Q: The target is a methyltransferase family protein from Rhodobacterales, or possibly one domain of it: MTLTLAQTLDRCLDIAGNPTAAISFPQRRMLGQALAFLPRQHYRRVLELGCGSGALARGLSARCDHYVGLDADADALDEASLMPSPYAQTEFRQGRVPEDIPEGPFDLVVLNGVLQDLPAEAIERLAVRLRQVAPSADILCLRSLLFEGPDEAFRPQAALAAALGRPLTACNFDRLFRIDVFEPERAAA

The starting design is a 66-residue minibinder: SIPEGVLRYFYEKGKSVQFRVRPDESAPPGNYIMNIIATDEDGNERFYDVTFHASDSFEDVEKQLQ

Predicted structure:
Amino acid sequence: MTLTLAQTLDRCLDIAGNPTAAISFPQRRMLGQALAFLPRQHYRRVLELGCGSGALARGLSARCDHYVGLDADADALDEASLMPSPYAQTEFRQGRVPEDIPEGPFDLVVLNGVLQDLPAEAIERLAVRLRQVAPSADILCLRSLLFEGPDEAFRPQAALAAALGRPLTACNFDRLFRIDVFEPERAAA
Amino acid sequence: SIPEGVLRYFYEKGKSVQFRVRPDESAPPGNYIMNIIATDEDGNERFYDVTFHASDSFEDVEKQLQ
Repeated sequence: MTLTLAQTLDRCLDIAGNPTAAISFPQRRMLGQALAFLPRQHYRRVLELGCGSGALARGLSARCDHYVGLDADADALDEASLMPSPYAQTEFRQGRVPEDIPEGPFDLVVLNGVLQDLPAEAIERLAVRLRQVAPSADILCLRSLLFEGPDEAFRPQAALAAALGRPLTACNFDRLFRIDVFEPERAAA
Repeated sequence: SIPEGVLRYFYEKGKSVQFRVRPDESAPPGNYIMNIIATDEDGNERFYDVTFHASDSFEDVEKQLQ
């Protein structure tokens, strides 16, 4: 049976649940869904931009050999550094996105709540830097949508896709958050 | 674009959606398969595959949904 896109969307809307019941613990749910949505089970070297106090770092460090977290907030990083990982070497650095992104290579880059604060010019510089340090990486973006209007729900991720020159390859959209994946192209021509 | 249109459509309806997009290797370049996963309130998942072309307009799809 072959449905048109419109017929499929109509059926999916009839099935899809109302995310209002998930308001409790929206950050915890978002982080768990991001880990579940990763394209691969294991990575060699992971970069998290916007790591904060390390709420996602523990889960990411269980999925890699080496984890690097970058955030501008020194107090948050002091808290993050108190959480040792038995799985991977972890490193937390203070710095700004994109100016202070460390050298690669990385095979996963996670953008955790940083895009909405970047002007378009900075998103373009971010894309240039990611091509330098993570040319073959999966890129996963996650962002809370709680208390955000419709334009802010879409504009930052659309700007990133344009700057990267890569199409969105996966999305897990819950009205409380979105998780977007940009996978590298599989084969060079 | 179709993926962004789908997201906007579910956003406006207050509904969740998951999908993955890959090239349709059985078709000429520019054709894609979207695997859509709909999850109900009990956590049951339903899976659908649809095809679209890079030049397709979500505006045209939206007319069919009315």

Where does it sit?

A: Its first strand pairs with the target's strand from T169 to F173. Its first helix meets target F154 and F173, and several side chains lie against the target's N-terminal helix. All structures and binding changes here are computed by a prediction model rather than measured.

Q: Each trial changes the parent, the best binder so far. Does E4->K retain less affinity than the starting design?

A: Yes, far less is predicted. Binder E4, in the first helix, has no steady target contact, yet reversing its charge leaves no reliable pose. The contacts don't explain this.

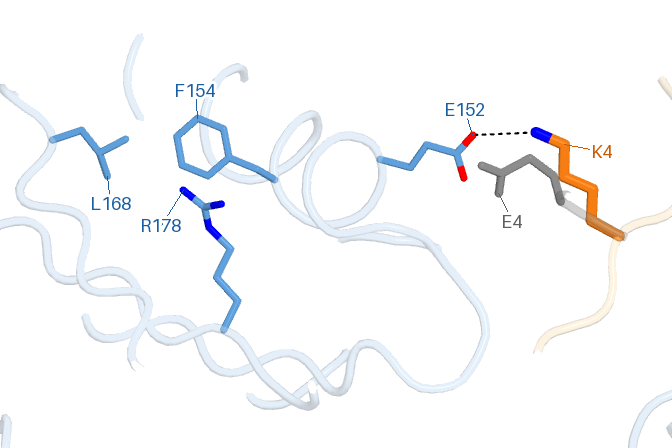
E4->K near target F154 and R178, with the old side chain gray, the new one orange and target residues blue. Each close-up shows one of several predicted models, with close polar atoms joined by dashes; the text goes by what most predictions agree on, which may be fewer bonds.

Q: How does Y48->K change binding?

A: It sharply erodes predicted binding. Y48, in the binder's third strand, rests against target L3, T8, R11, C12 and I15. Lysine gives no dependable pose, perhaps because this partly nonpolar patch suits a ring better than a charge.

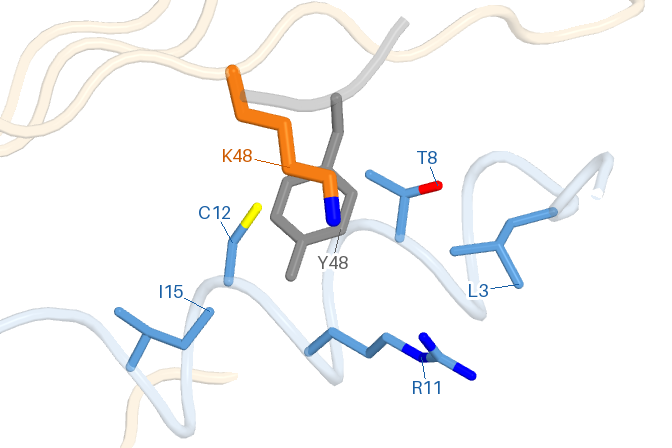
Y48->K on the parent's pose, near target T8, R11, C12 and I15.

Q: Is S16->E with R20->S going to bind worse?

A: Yes, far worse in the model. In the binder's first strand, S16 only grazes the target, while R20 hydrogen-bonds to target F37's backbone and contacts A170. The variant has no clear placement, and either change could be responsible.

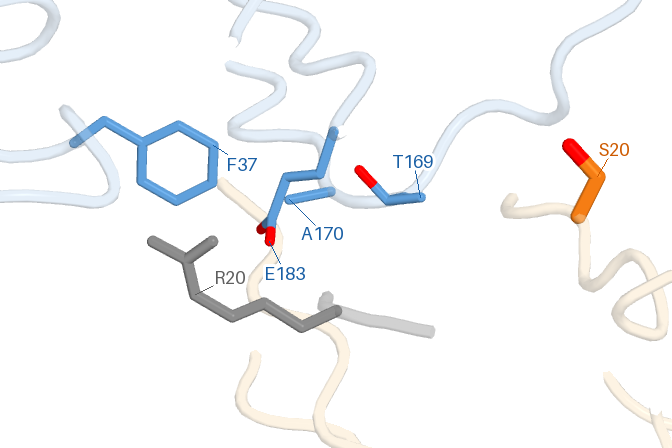
R20->S on the parent's pose, near target F37 and A170.

Q: Does I2->L with Y48->D weaken the interaction?

A: Yes, the computed interaction weakens greatly, and the pose becomes uncertain. Binder I2, in the first helix, touches target L5. Leucine is a mild substitution, so losing the Y48 ring again seems the likelier cause.

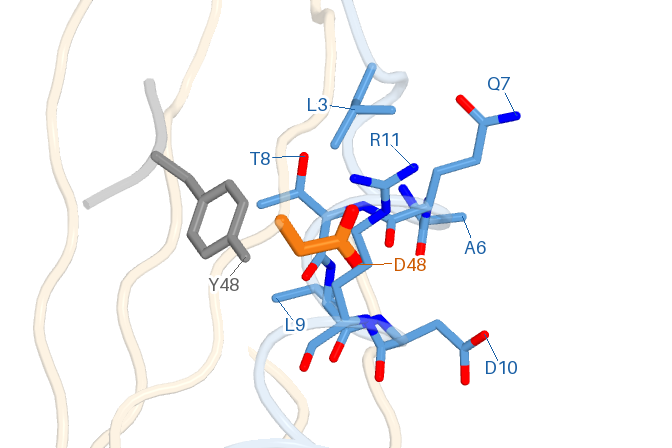
Y48->D on the parent's pose, near target L3, T8 and R11.

Q: Does R8->A with K15->E retain less affinity?

A: Yes, much less is expected. The binder's helical R8 lies against target F154, and its loop residue K15 touches target L13 and hydrogen-bonds to A16's backbone. Shortening one and reversing the other's charge leaves no trustworthy pose.

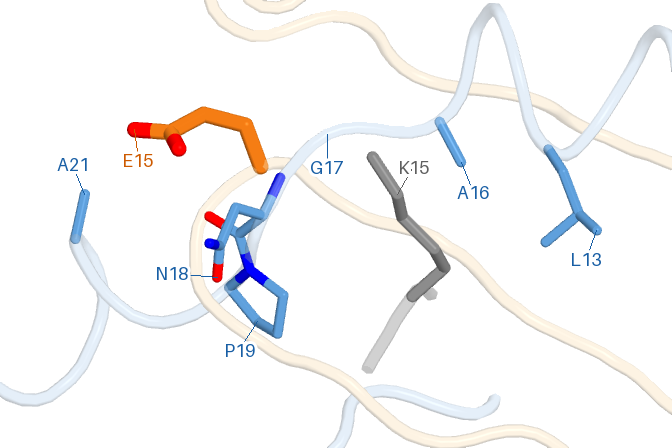
K15->E on the parent's pose, near target L13 and A16.

Q: What does A54->E do to binding?

A: It greatly boosts predicted binding and becomes the parent. Neither side chain at this loop position steadily touches the target, so the effect looks indirect. The pose shifts: binder E4 gains a salt bridge with target R178, while binder I2, V6 and Y9 lose contact with the target's N-terminal helix.

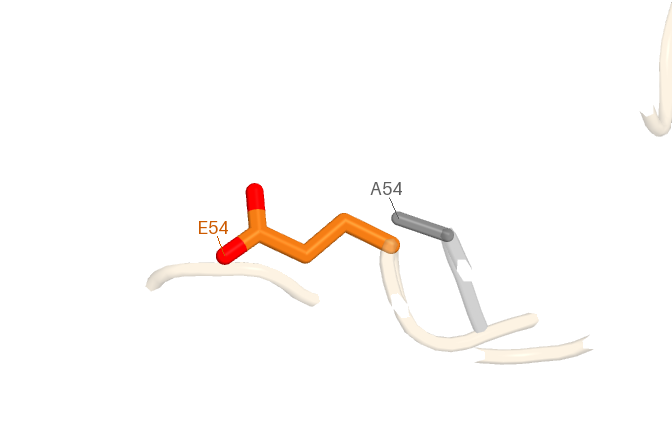
A54->E, with no target residue close enough to draw.

Q: Will Y11->E with S16->N bind worse?

A: Yes, far worse by prediction. Y11, in the binder's first helix, nestles against target P150, F154 and F173. Glutamate keeps only F173 of these and bridges to target R178, which binder E4 releases. N16 trades serine's hydrogen bond to target D174 for a backbone bond with F173. The pose shifts, and binder R8 and V17 lose aromatic contacts. The new polar bonds apparently cannot replace the lost packing.

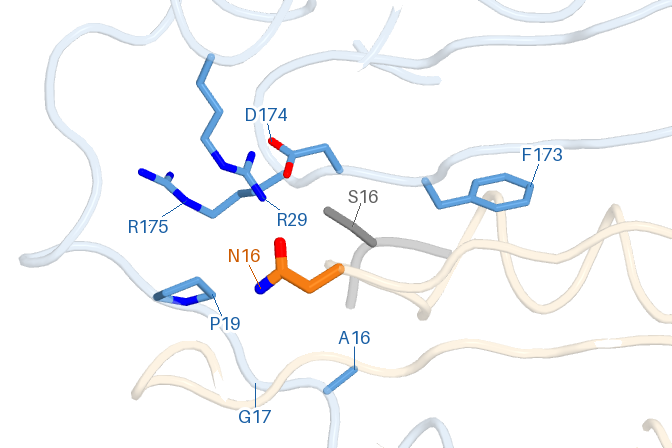
S16->N near target F173 and D174, with the parent laid onto the new pose.

Q: Does E4->L with R20->V weaken the interaction?

A: Yes, the modelled interaction is much weaker. Two salt bridges go, binder E4's with target R178 and binder R20's with target E183, along with S16's bond to target D174. The uncharged replacements hardly reach the target.

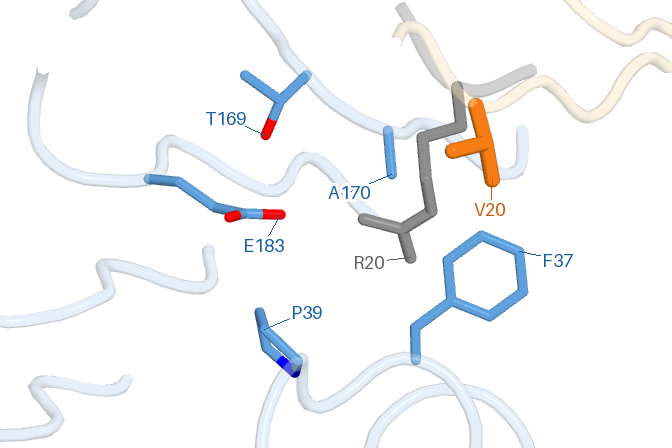
R20->V near target T169, A170 and E183.

Q: Does E4->D with F19->Y retain less affinity?

A: Yes, less is predicted. The shorter aspartate only brushes target R178, losing the salt bridge. F19, in the binder's first strand, covers target L168, A170 and C171. Tyrosine keeps the backbone bond to C171 but loses L168. Either loss could matter.

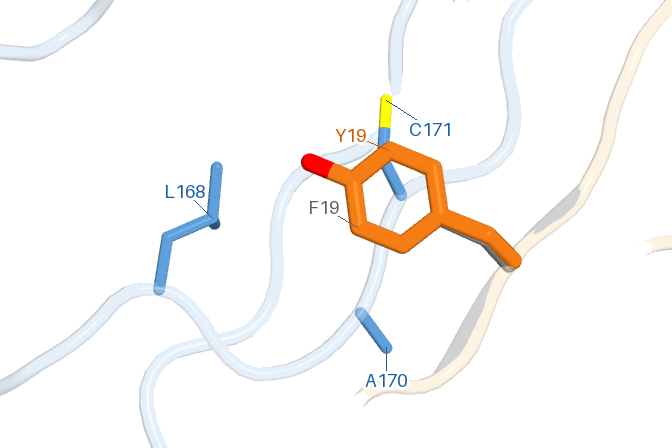
F19->Y near target L168, A170 and C171.

Q: How does Y11->G with R20->W affect binding?

A: It severely erodes computed binding, leaving no convincing pose. Glycine removes the ring that meets target P150, F154 and F173, and may loosen the helix. Tryptophan cannot form arginine's salt bridge with target E183.

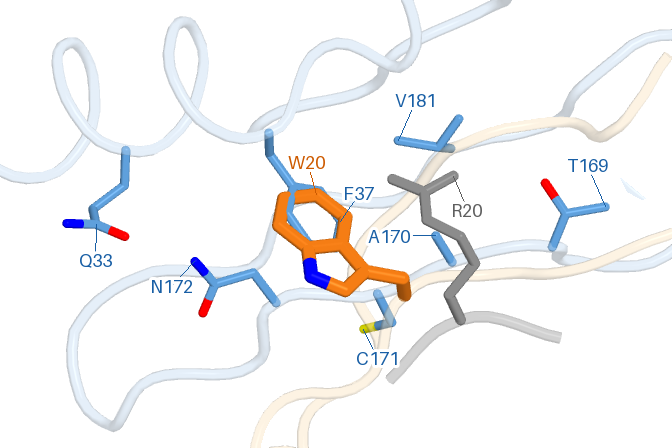
R20->W on the parent's pose, near target F37, A170 and N172.

Q: Is E4->L with L7->D going to bind worse?

A: Yes, far worse in the model, with no settled placement. Leucine cannot bridge to target R178. L7, in the binder's first helix, sits against target C171 and F173, a nonpolar spot where aspartate would probably be costly to bury.

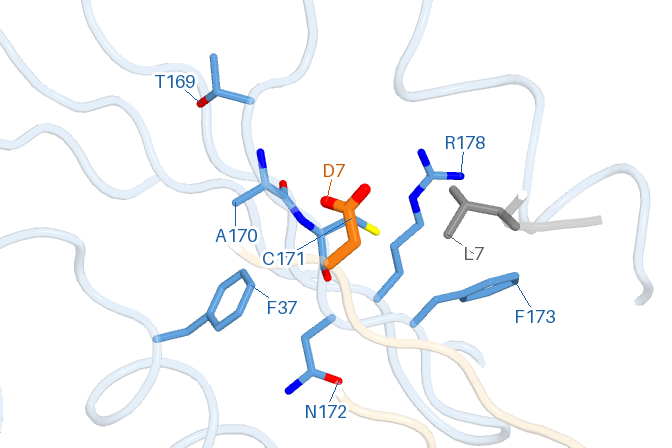
L7->D on the parent's pose, near target C171 and F173.

Q: Does K15->M with R46->K weaken the interaction?

A: No, the predicted interaction tightens, and both changes carry forward. In the parent, neither loop position 15 nor third-strand position 46 steadily contacts the target, and that stays true. Binder S16 even loses its bond to target D174, so the contacts leave the gain unexplained.

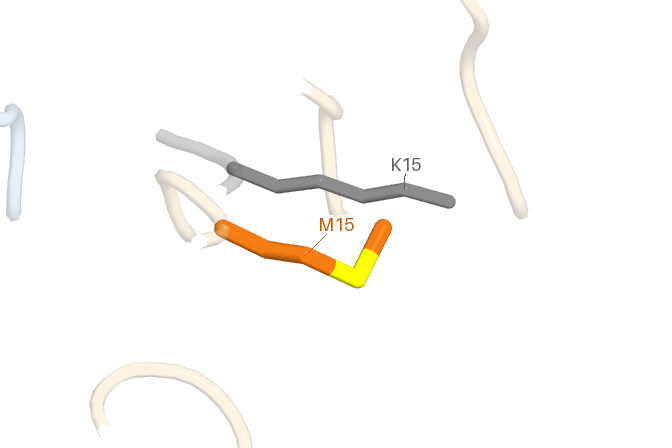
K15->M, with no target residue near enough to show.

Q: Does P3->Q with Y32->A retain less affinity?

A: No, it is expected to hold more, and becomes the parent. In the binder's first helix, Q3 keeps proline's contact with target L168 and adds a hydrogen bond to its backbone, which proline cannot donate. Second-strand position 32 has no steady contact either way. The new bond plausibly helps, though Y32->A may contribute.

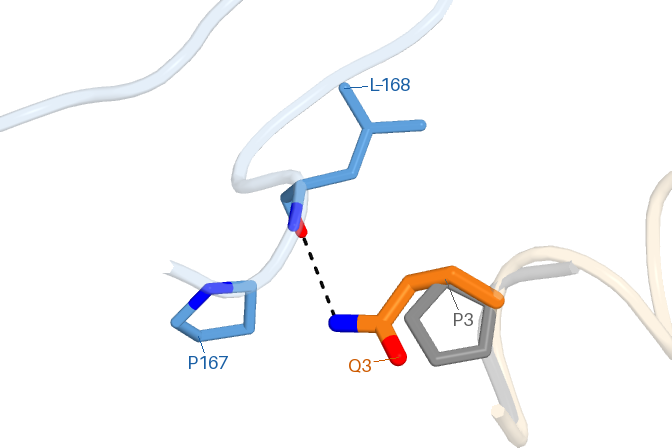
P3->Q near target P167 and L168.

Q: What does E4->R with F19->A do to binding?

A: It drastically erodes modelled binding, and no reliable pose emerges. Binder E4 by now only skims target F154 and A158, but arginine could repel target R178. Alanine removes the ring covering target L168, A170 and C171.

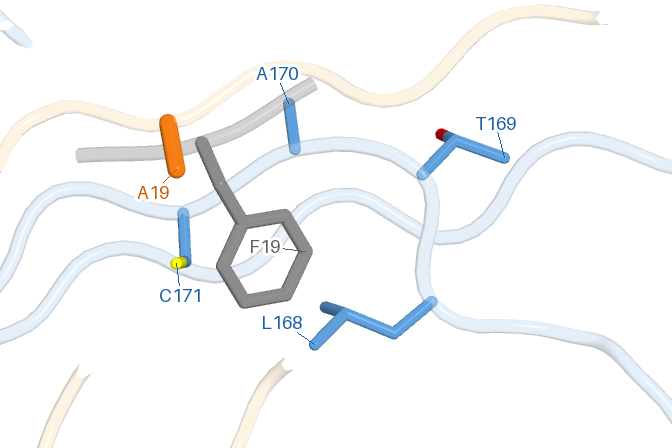
F19->A on the parent's pose, near target L168, A170 and C171.

Q: Will E4->D alone bind worse?

A: No, about equally by prediction, so the parent stays. Glutamate has no salt bridge to lose here, and aspartate keeps the charge while grazing target A158. This casts suspicion on F19->Y in the earlier pairing, although that parent did have the bridge.

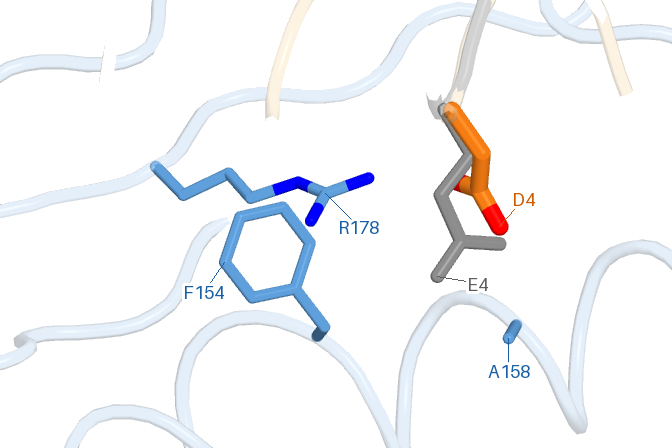
E4->D near target F154, A158 and R178.

Q: Does Q3->N with F19->V weaken the interaction?

A: Yes, the predicted interaction weakens. The shorter asparagine loses the hydrogen bond to target L168. Valine keeps the backbone pairing with target C171 but gives up L168 and A170. Binder S16 regains its bond to target D174, apparently without compensating.

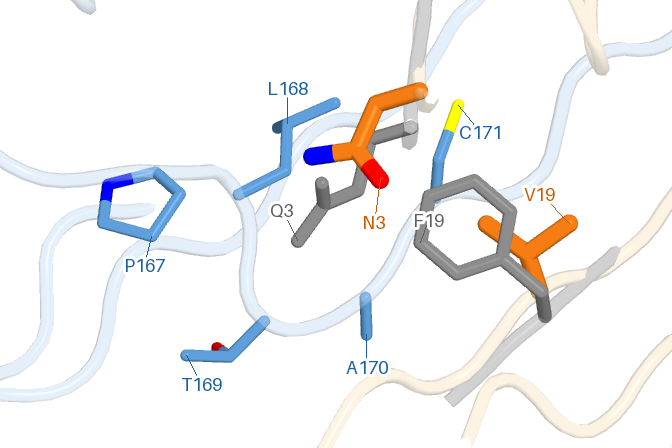
F19->V and Q3->N near target P167, L168, A170 and C171.

Q: Which design comes out best?

A: The one carrying P3->Q, K15->M, Y32->A, R46->K and A54->E, confidently placed and predicted to bind far better than the start: SIQEGVLRYFYEKGMSVQFRVRPDESAPPGNAIMNIIATDEDGNEKFYDVTFHESDSFEDVEKQLQ

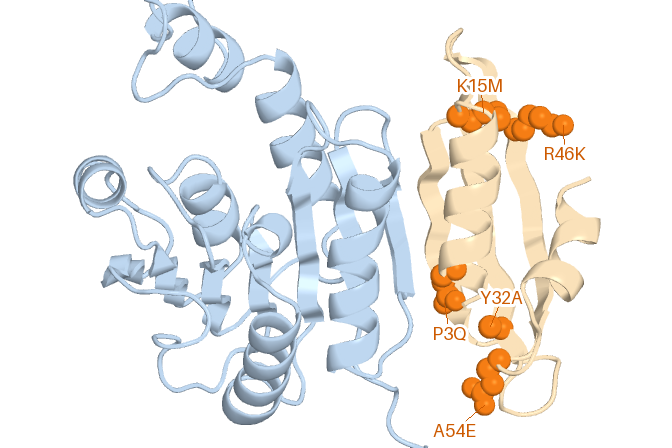
The final complex, with the target pale blue, the binder pale orange and the changed side chains as orange spheres.

Q: What does this target want from a binder?

A: The predictions favor a strand whose V17, F19 and V21 pair through their backbones with target F173, C171 and T169. Around it, they favor nonpolar packing: phenylalanine at binder position 19 over target L168, A170 and C171, leucine at 7 against target C171 and F173, and tyrosine at 11 against target P150, F154 and F173.

Long polar side chains complete the interface. Binder Q3 bonds to target L168's backbone, R8 lies on target F154, Q18 and R20 meet target F37, and E25 bridges to target R186. Position 4 does best when acidic, and glutamate at 54 helps without steady contact.

The predictions disfavor a positive charge at 4 and, in the starting pose, replacing Y48 with a charged residue. They also argue against shrinking F19, placing acids at 7 or 11, and replacing R8 or R20, though that evidence comes only from paired changes.